Biochemist: Which surface of the target does this antibody Fv cover?

Structural biologist: The target is a RelE/ParE family toxin from a Rhizobiaceae toxin-antitoxin system. The site spans a helix and the loop after it, the N-terminus, and nearby strand and loop residues. All structures and outcomes here are computed, and none has been tested experimentally.

Biochemist: The target sequence is: MKYTVRLSVAAQRDIDALVDYLVVHAGEPVAQAYIDRLQTFLKGFQSFPKRGTVRSEIRDGLRIVGFERSLSIAFTVKGETVYILRVMSGGQELRLYDE

The starting Fv is: VH: QVELVQSGAEVKKPGESLKISCKGSGYTFTSYYLGWVRQAPGKGLEWMGEIYPEDGEAEYSPSFQGQVTISADKSISTAYLQWSSLKASDTAMYYCARRNKDTNSLDYWGQGTLVTVSS VL: DIALTQPASVSGSPGQSITISCTGTSSNIGNDDSVSWYQQHPGKAPKLMIYEVSKRPSGVSNRFSGSKSGNTASLTISGLQAEDEADYYCSSIELILAQLVFGGGTKLTVL

The two are predicted to dock like this:
Amino acid sequence: MKYTVRLSVAAQRDIDALVDYLVVHAGEPVAQAYIDRLQTFLKGFQSFPKRGTVRSEIRDGLRIVGFERSLSIAFTVKGETVYILRVMSGGQELRLYDE
Amino acid sequence: QVELVQSGAEVKKPGESLKISCKGSGYTFTSYYLGWVRQAPGKGLEWMGEIYPEDGEAEYSPSFQGQVTISADKSISTAYLQWSSLKASDTAMYYCARRNKDTNSLDYWGQGTLVTVSS
Amino acid sequence: DIALTQPASVSGSPGQSITISCTGTSSNIGNDDSVSWYQQHPGKAPKLMIYEVSKRPSGVSNRFSGSKSGNTASLTISGLQAEDEADYYCSSIELILAQLVFGGGTKLTVL
Repeated sequence: MKYTVRLSVAAQRDIDALVDYLVVHAGEPVAQAYIDRLQTFLKGFQSFPKRGTVRSEIRDGLRIVGFERSLSIAFTVKGETVYILRVMSGGQELRLYDE
Repeated sequence: QVELVQSGAEVKKPGESLKISCKGSGYTFTSYYLGWVRQAPGKGLEWMGEIYPEDGEAEYSPSFQGQVTISADKSISTAYLQWSSLKASDTAMYYCARRNKDTNSLDYWGQGTLVTVSS
Repeated sequence: DIALTQPASVSGSPGQSITISCTGTSSNIGNDDSVSWYQQHPGKAPKLMIYEVSKRPSGVSNRFSGSKSGNTASLTISGLQAEDEADYYCSSIELILAQLVFGGGTKLTVL
């Protein structure tokens, strides 16, 4: 069975905020092209889920991988599911949960 | 005992079609990706792409996108690599290999199929 | 296409240790903990020697070890033996493409 890729509520909010920012500052065509590339990148977790750097000191099983030197994607692999936990732009602090 | 057995060597002319095969045994064929690797004479290994036999979805490296077709028949545990029109530059050894989705390693390899394309 | 950089050749004497390097970028080795190494004797299919940077499959001698630092992975062969003479390839995931990529290969000669 292939891995399933699921976004957390926080990761979905991160992506929504990124879209809003890009539409305002770069326009809809640029924003759409960027999001299309991000979605393709996230789909790649289905084939190659165990990527990036393991950051067990932050949370057991946590992994971080970069996207186009502009985003850090925090995720974990449990069973046959990849959970995308956060999608963070440069300079953002890593926060795994809403606190 | 995991085995990947490939079809025999081929001698072809430019413009001809070809379909070579890789039959898996000793494991659940539909539970592993099956990839294809090219090795031109005297050259290194090149990743061509892979298929997940359960759903038949194939993915390709950019250099091979549109150049070959990767397919599988899960009912007979067999994957295929296919050209619609061979070129002399397709002369190479072709390996199939099983990719473990957890380790991303190619843990078992077929014996190779030599394809020679010449006038 | 993107390829990982390996030295074309390396040599050593029986009993010595040698190291083969594999250099990529942050889009592959630098952010991929699943680097593998393959041994290929002439006329034979490749054989998996190291997976997940440093792990050995069952049946592979502990003379073979792997490591990674930054964008460079390394295969070390200790106690070099004549049968170690072969071509060696590294592989990594190219994350931009979601595809495997191989290094150019290194011919190991045992003198």

I use HC and LC for the binder's heavy and light chains, each numbered sequentially. The first round is HC R to S at position 99, in CDR-H3. What happens?

Structural biologist: The starting Fv has no reliable placement on the target, so the arginine has no contacts to describe. Predicted affinity falls. The serine variant can't be placed either, which leaves the cause unclear. The start remains the parent, meaning the best design so far.

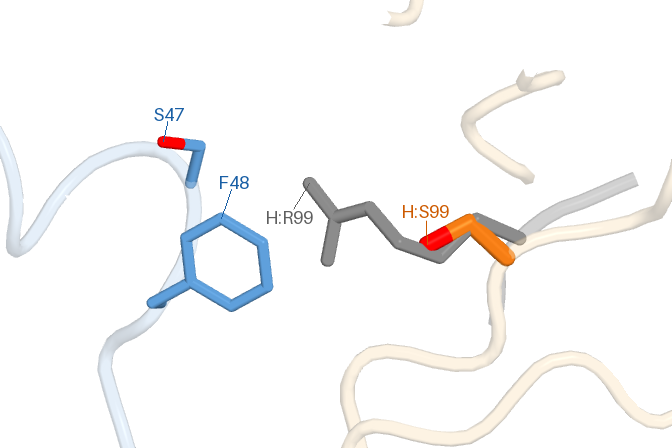
HC R to S at position 99, with the old side chain gray, the new one orange, and target S47 and F48 blue. Each close-up shows one of several predicted models, with close polar atoms joined by dashes; the text goes by what most predictions agree on, which may be fewer bonds.

Biochemist: What about LC I to V at position 93, in CDR-L3?

Structural biologist: The isoleucine's contacts are likewise unknown. This variant is far more likely to bind, by the model, and becomes the parent. The Fv now takes a definite position, with LC V93 against target F48. Valine keeps the branched hydrophobic shape with one carbon fewer, which may leave room for the ring.

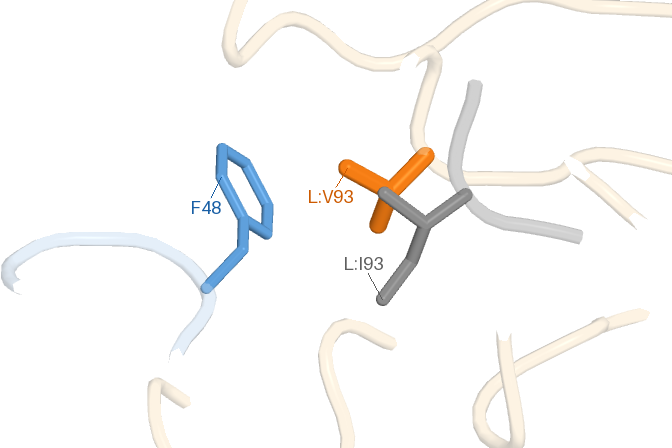
LC I to V at position 93, with target F48.

Biochemist: And HC N to F at position 104?

Structural biologist: That CDR-H3 asparagine rests against target F48. The substitution is predicted to weaken binding greatly, and no dependable placement remains. Pairing aromatic rings can be favorable, but here there is probably too little space.

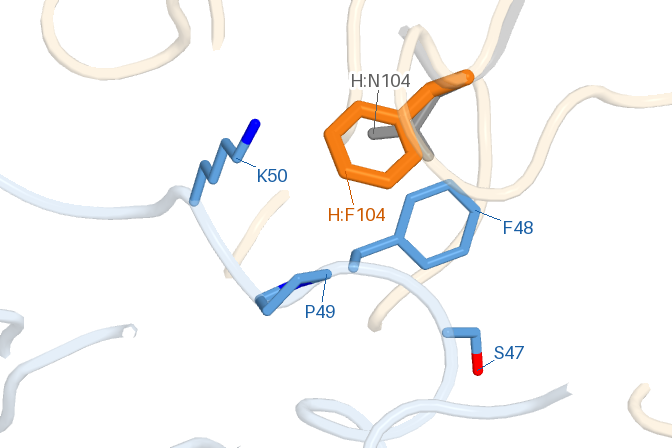
HC N to F at position 104, with target S47, F48, P49 and K50.

Biochemist: How does LC Q to L at position 99 fare?

Structural biologist: The glutamine, in CDR-L3, only grazes target F48. Predicted affinity is about the same, so the parent stays. Leucine also just grazes the ring, so its hydrophobicity probably goes unused. Elsewhere, HC Y52 loses its hydrogen bond to the backbone of target K2.

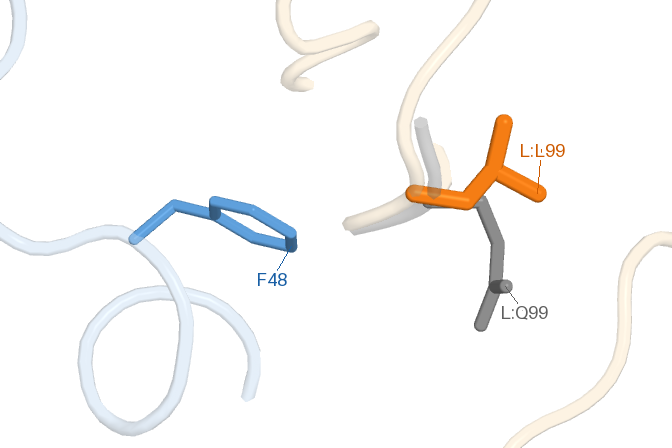
LC Q to L at position 99, with target F48.

Biochemist: What does HC R to H at position 99 do?

Structural biologist: In this parent, the arginine lies against target F48 and hydrogen-bonds to the backbone of target S47. Predicted affinity falls sharply, and the binding position becomes uncertain. Histidine is shorter and mostly neutral, so it likely can't reproduce those contacts.

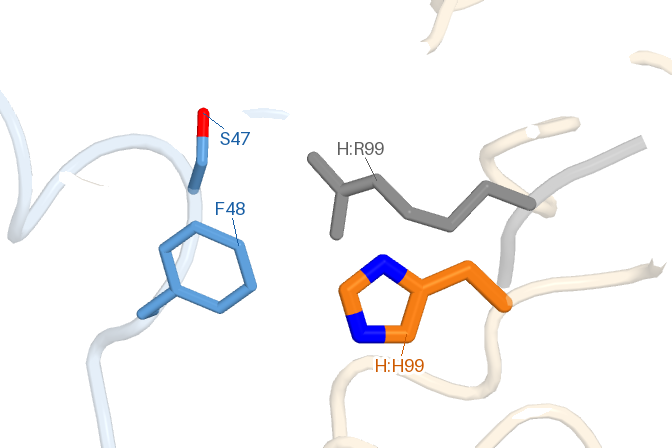
HC R to H at position 99, with target S47 and F48.

Biochemist: Next is LC I to T at position 96.

Structural biologist: This CDR-L3 isoleucine brushes target T40 and F41 on the helix. Predicted binding is essentially unchanged, and the parent is kept. Threonine still brushes F41, suggesting that little depends on a hydrophobic side chain here.

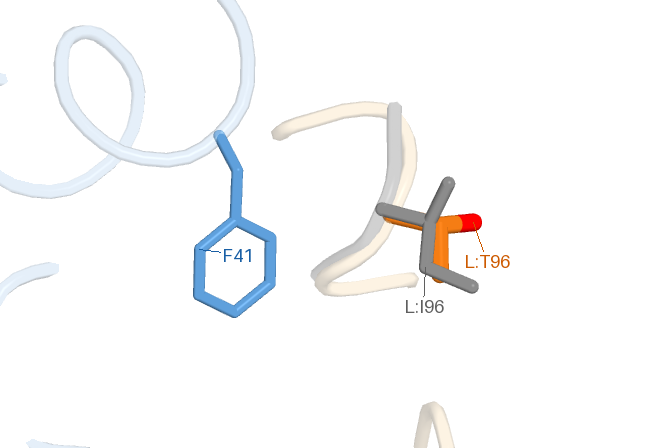
LC I to T at position 96, with target F41.

Biochemist: And HC K to F at position 101?

Structural biologist: The lysine, in CDR-H3, lies along target M1 and Y3 and forms a salt bridge with target E80. The substitution is predicted to destabilize the complex severely. With no trustworthy placement left, I can only suggest that a rigid ring fits poorly where a flexible chain lies.

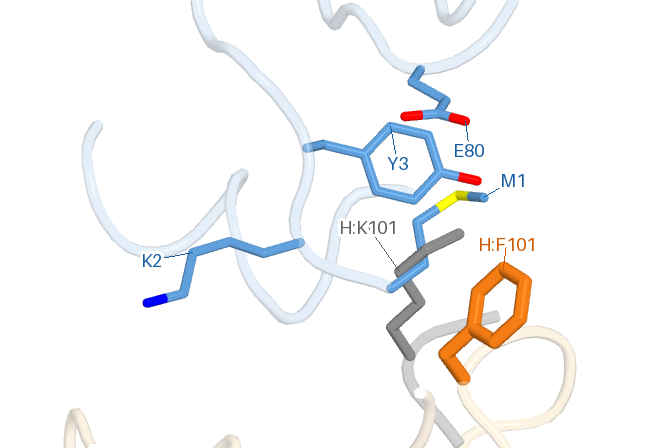
HC K to F at position 101, with target M1, K2, Y3 and E80.

Biochemist: What about HC R to M at position 99, where arginine contacts target S47 and F48?

Structural biologist: It is predicted to weaken binding. Methionine keeps the F48 packing but can't donate the hydrogen bond to S47. Other contacts shift: HC S31 and K101 gain hydrogen bonds to the backbone of target M1 and S47, respectively, and HC D102 pairs with target K50. Meanwhile HC Y52 loses its bonds to target M1 and K2, and HC E57 its salt bridge to target K43. Since serine and histidine also fall short, arginine's combination of reach and a charged, hydrogen-bonding tip seems to matter.

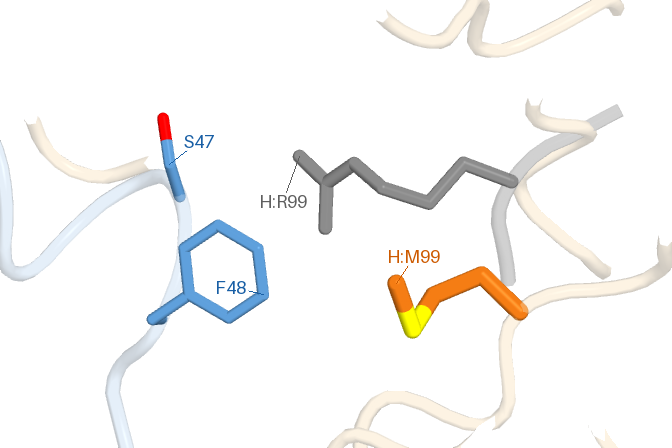
HC R to M at position 99, with target S47 and F48.

Biochemist: How about HC N to D at position 104, the asparagine against target F48?

Structural biologist: The variant is much less likely to bind, by the model, and has no settled position. Aspartate is nearly the same size, so the likely cost is a negative charge beside the ring, or the loss of the amide. Together with phenylalanine, it suggests a need for something both small and neutral.

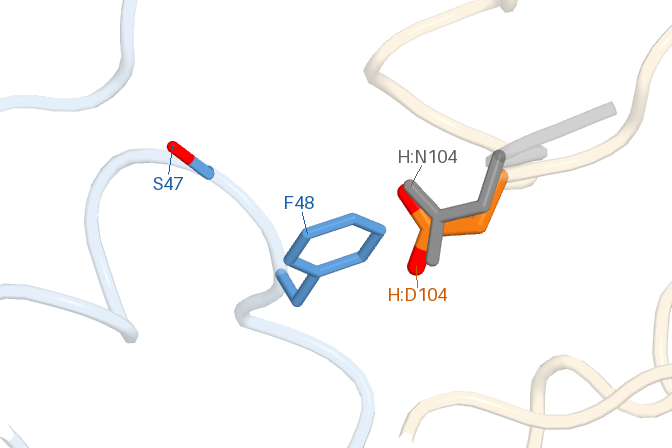
HC N to D at position 104, with target S47 and F48.

Biochemist: In CDR-L1, what comes of LC D to W at position 32?

Structural biologist: The aspartate makes marginal contact with target K50. Predicted affinity falls steeply, and the Fv can't be placed reliably. So slight a contact doesn't explain that, though tryptophan's bulk or the lost attraction to a basic loop could contribute.

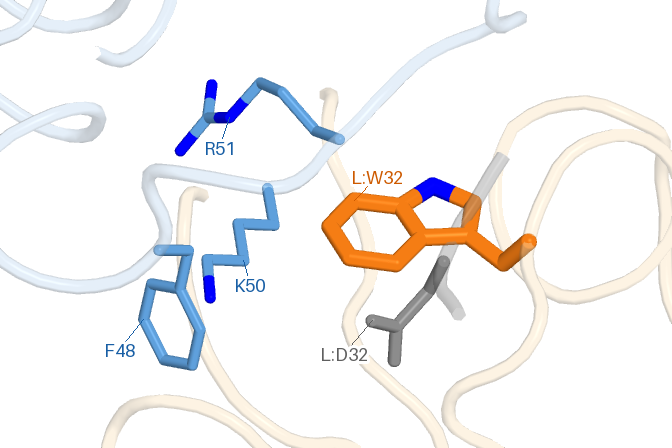
LC D to W at position 32, with target F48, K50 and R51.

Biochemist: And its neighbor, LC N to Q at position 31?

Structural biologist: The asparagine sits against target G52, and their backbones share a hydrogen bond. The substitution is predicted to strengthen binding, and this becomes the parent. Glutamine keeps the backbone bond, packs against target V65 and G66, and hydrogen-bonds to the G66 backbone. Its extra methylene probably brings the strand within reach. LC S26 also gains a hydrogen bond to target R69.

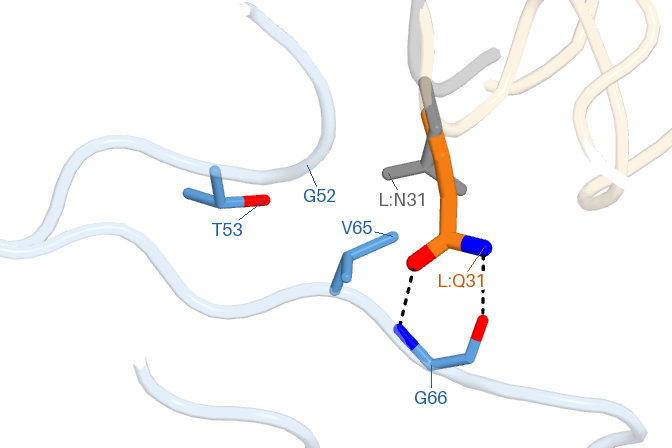
LC N to Q at position 31, with target G52, T53, V65 and G66.

Biochemist: What of HC S to D at position 31, in CDR-H1?

Structural biologist: The serine hardly reaches target M1. Predicted affinity holds level, and the parent stays. Aspartate is equally peripheral, and the bond from LC S26 to target R69 disappears at no evident cost.

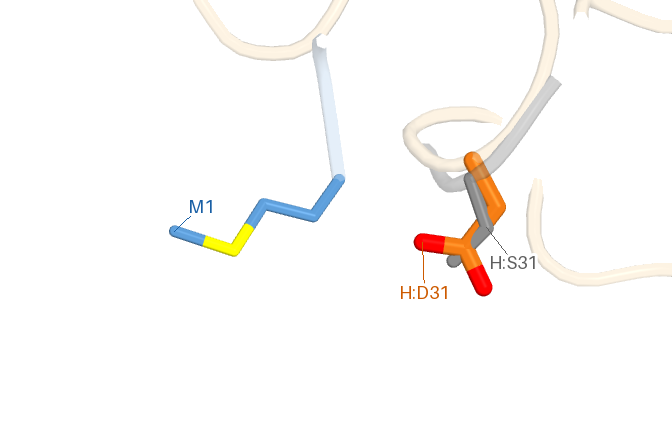
HC S to D at position 31, with target M1.

Biochemist: Then HC K to V at position 101, where lysine contacts target M1, Y3 and E80?

Structural biologist: The complex is predicted to be about as stable, so the parent keeps lysine. Valine loses the salt bridge but packs against target M1, Y3 and S47. HC S31 gains a backbone bond with target M1, HC Y33 meets target S47, and HC D102 meets target K50, while LC S26 releases target R69. The salt bridge thus looks replaceable, which points to size or shape as phenylalanine's problem.

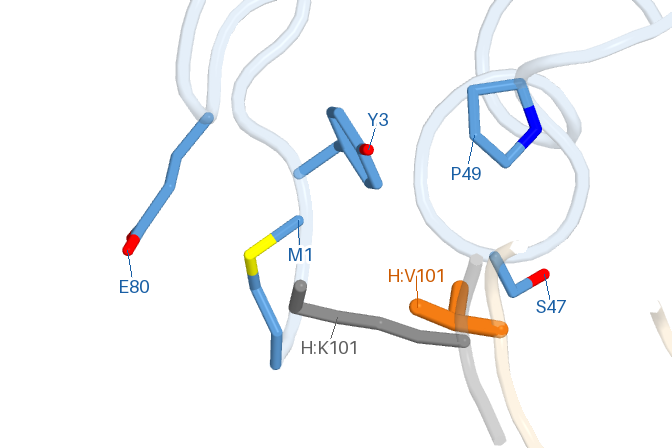
HC K to V at position 101, with target M1, Y3, S47, P49 and E80.

Biochemist: How does LC L to Y at position 100 compare?

Structural biologist: This CDR-L3 leucine packs against target F48. There is no appreciable change in predicted binding, and the parent stands. Tyrosine only skims the ring, and the LC S26 bond to target R69 is lost. Close packing from this position seems dispensable.

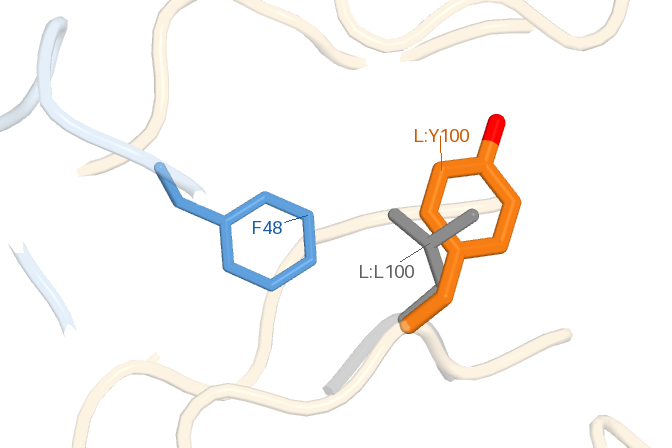
LC L to Y at position 100, with target F48.

Biochemist: And LC A to Y at position 98?

Structural biologist: The alanine, also in CDR-L3, lightly touches target G44 and F48. Predicted affinity falls a long way. Yet tyrosine contacts target T40, F41, G44 and R51 and hydrogen-bonds to the F41 backbone, while HC Y33 gains packing and a hydrogen bond with target S47. Those gains don't explain the result; perhaps fitting the ring against the helix strains the interface.

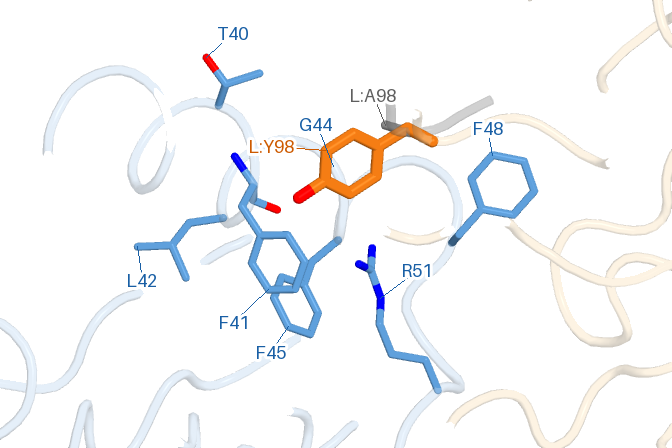
LC A to Y at position 98, with target T40, F41, G44, F48 and R51.

Biochemist: What happens with LC Q to T at position 31, where glutamine spans target G52, V65 and G66?

Structural biologist: By the model, the variant is far less likely to bind. Threonine only brushes target R51 and G52, the position's hydrogen bonds vanish, and LC S26 loses target R69. A short, branched side chain probably misses the strand and disturbs the backbone pairing that both amides allow.

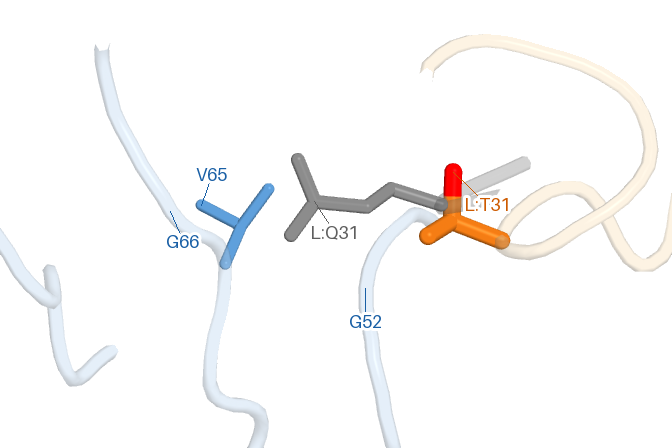
LC Q to T at position 31, with target G52, V65 and G66.

Biochemist: And LC A to L at position 98, the alanine near target G44 and F48?

Structural biologist: That is predicted to destabilize the complex greatly. Leucine presses against G44. Glycine lets a partner come close to the helix, and both leucine and tyrosine probably obstruct that approach.

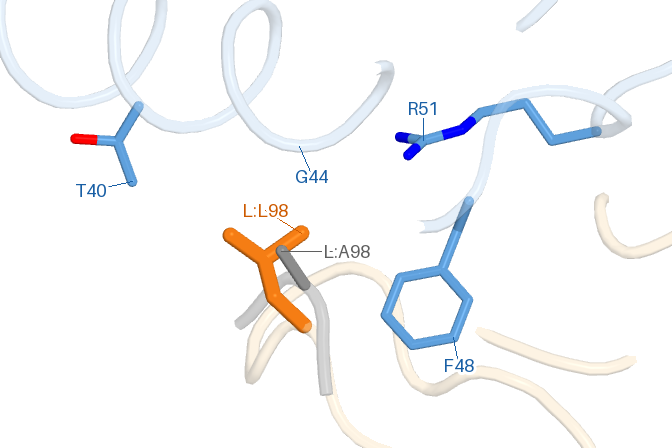
LC A to L at position 98, with target T40, G44, F48 and R51.

Biochemist: What about LC I to R at position 96, where isoleucine brushes target T40 and F41?

Structural biologist: Predicted affinity rises, and the substitution is kept. Arginine touches the same residues just as lightly, so its own contacts don't explain the gain. LC A98 now packs against target F48, while LC S26 loses its bond to target R69. The loop may settle differently; polarity alone seems insufficient, given threonine's neutral result.

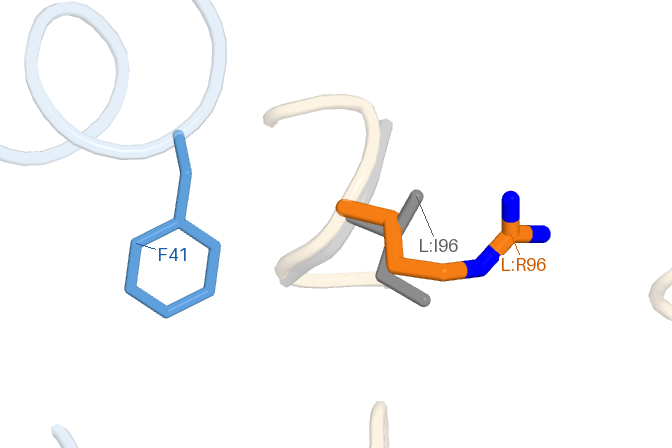
LC I to R at position 96, with target F41.

Biochemist: Which design ranks highest overall?

Structural biologist: That one, which is far more likely to bind than the start, by the model. It carries LC I to V at position 93, N to Q at position 31 and I to R at position 96.

Its sequence is: VH: QVELVQSGAEVKKPGESLKISCKGSGYTFTSYYLGWVRQAPGKGLEWMGEIYPEDGEAEYSPSFQGQVTISADKSISTAYLQWSSLKASDTAMYYCARRNKDTNSLDYWGQGTLVTVSS VL: DIALTQPASVSGSPGQSITISCTGTSSNIGQDDSVSWYQQHPGKAPKLMIYEVSKRPSGVSNRFSGSKSGNTASLTISGLQAEDEADYYCSSVELRLAQLVFGGGTKLTVL

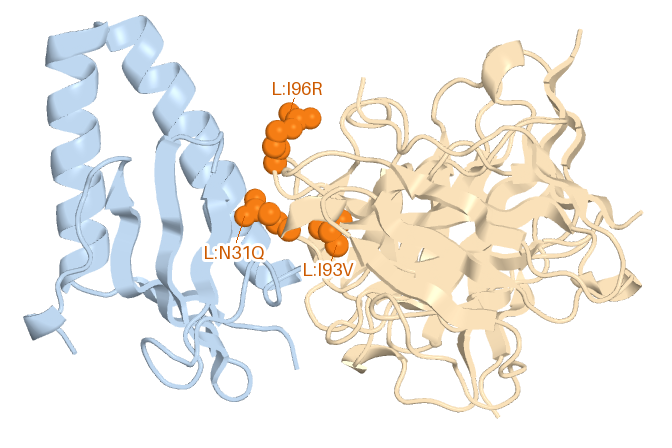
The whole final complex, with the target pale blue, the binder pale orange, and side chains that differ from the start as orange spheres.

Biochemist: So what does this target want from a binder?

Structural biologist: The predictions favor a close fit around target F48: valine at LC 93, a tiny residue at LC 98, a small neutral amide at HC 104, and arginine at HC 99, which also bonds to the target S47 backbone. They favor glutamine at LC 31 to link target G52 with the strand at V65 and G66, and arginine at LC 96, for less clear reasons.

At the target's N-terminus, HC 101 accepts lysine or valine. HC Y33, Y52 and D102 also engage that end, acidic HC D55 and E57 pair with target K2 and HC E59 with target K43, and LC L95 lies against target F41 and R51, though no substitution tests these.

The predictions argue against bulk at LC 98, phenylalanine at HC 101 or 104, aspartate at HC 104, tryptophan at LC 32, threonine at LC 31, and replacing HC R99. On this surface, they favor side chains that fit the available space over those that simply add contacts.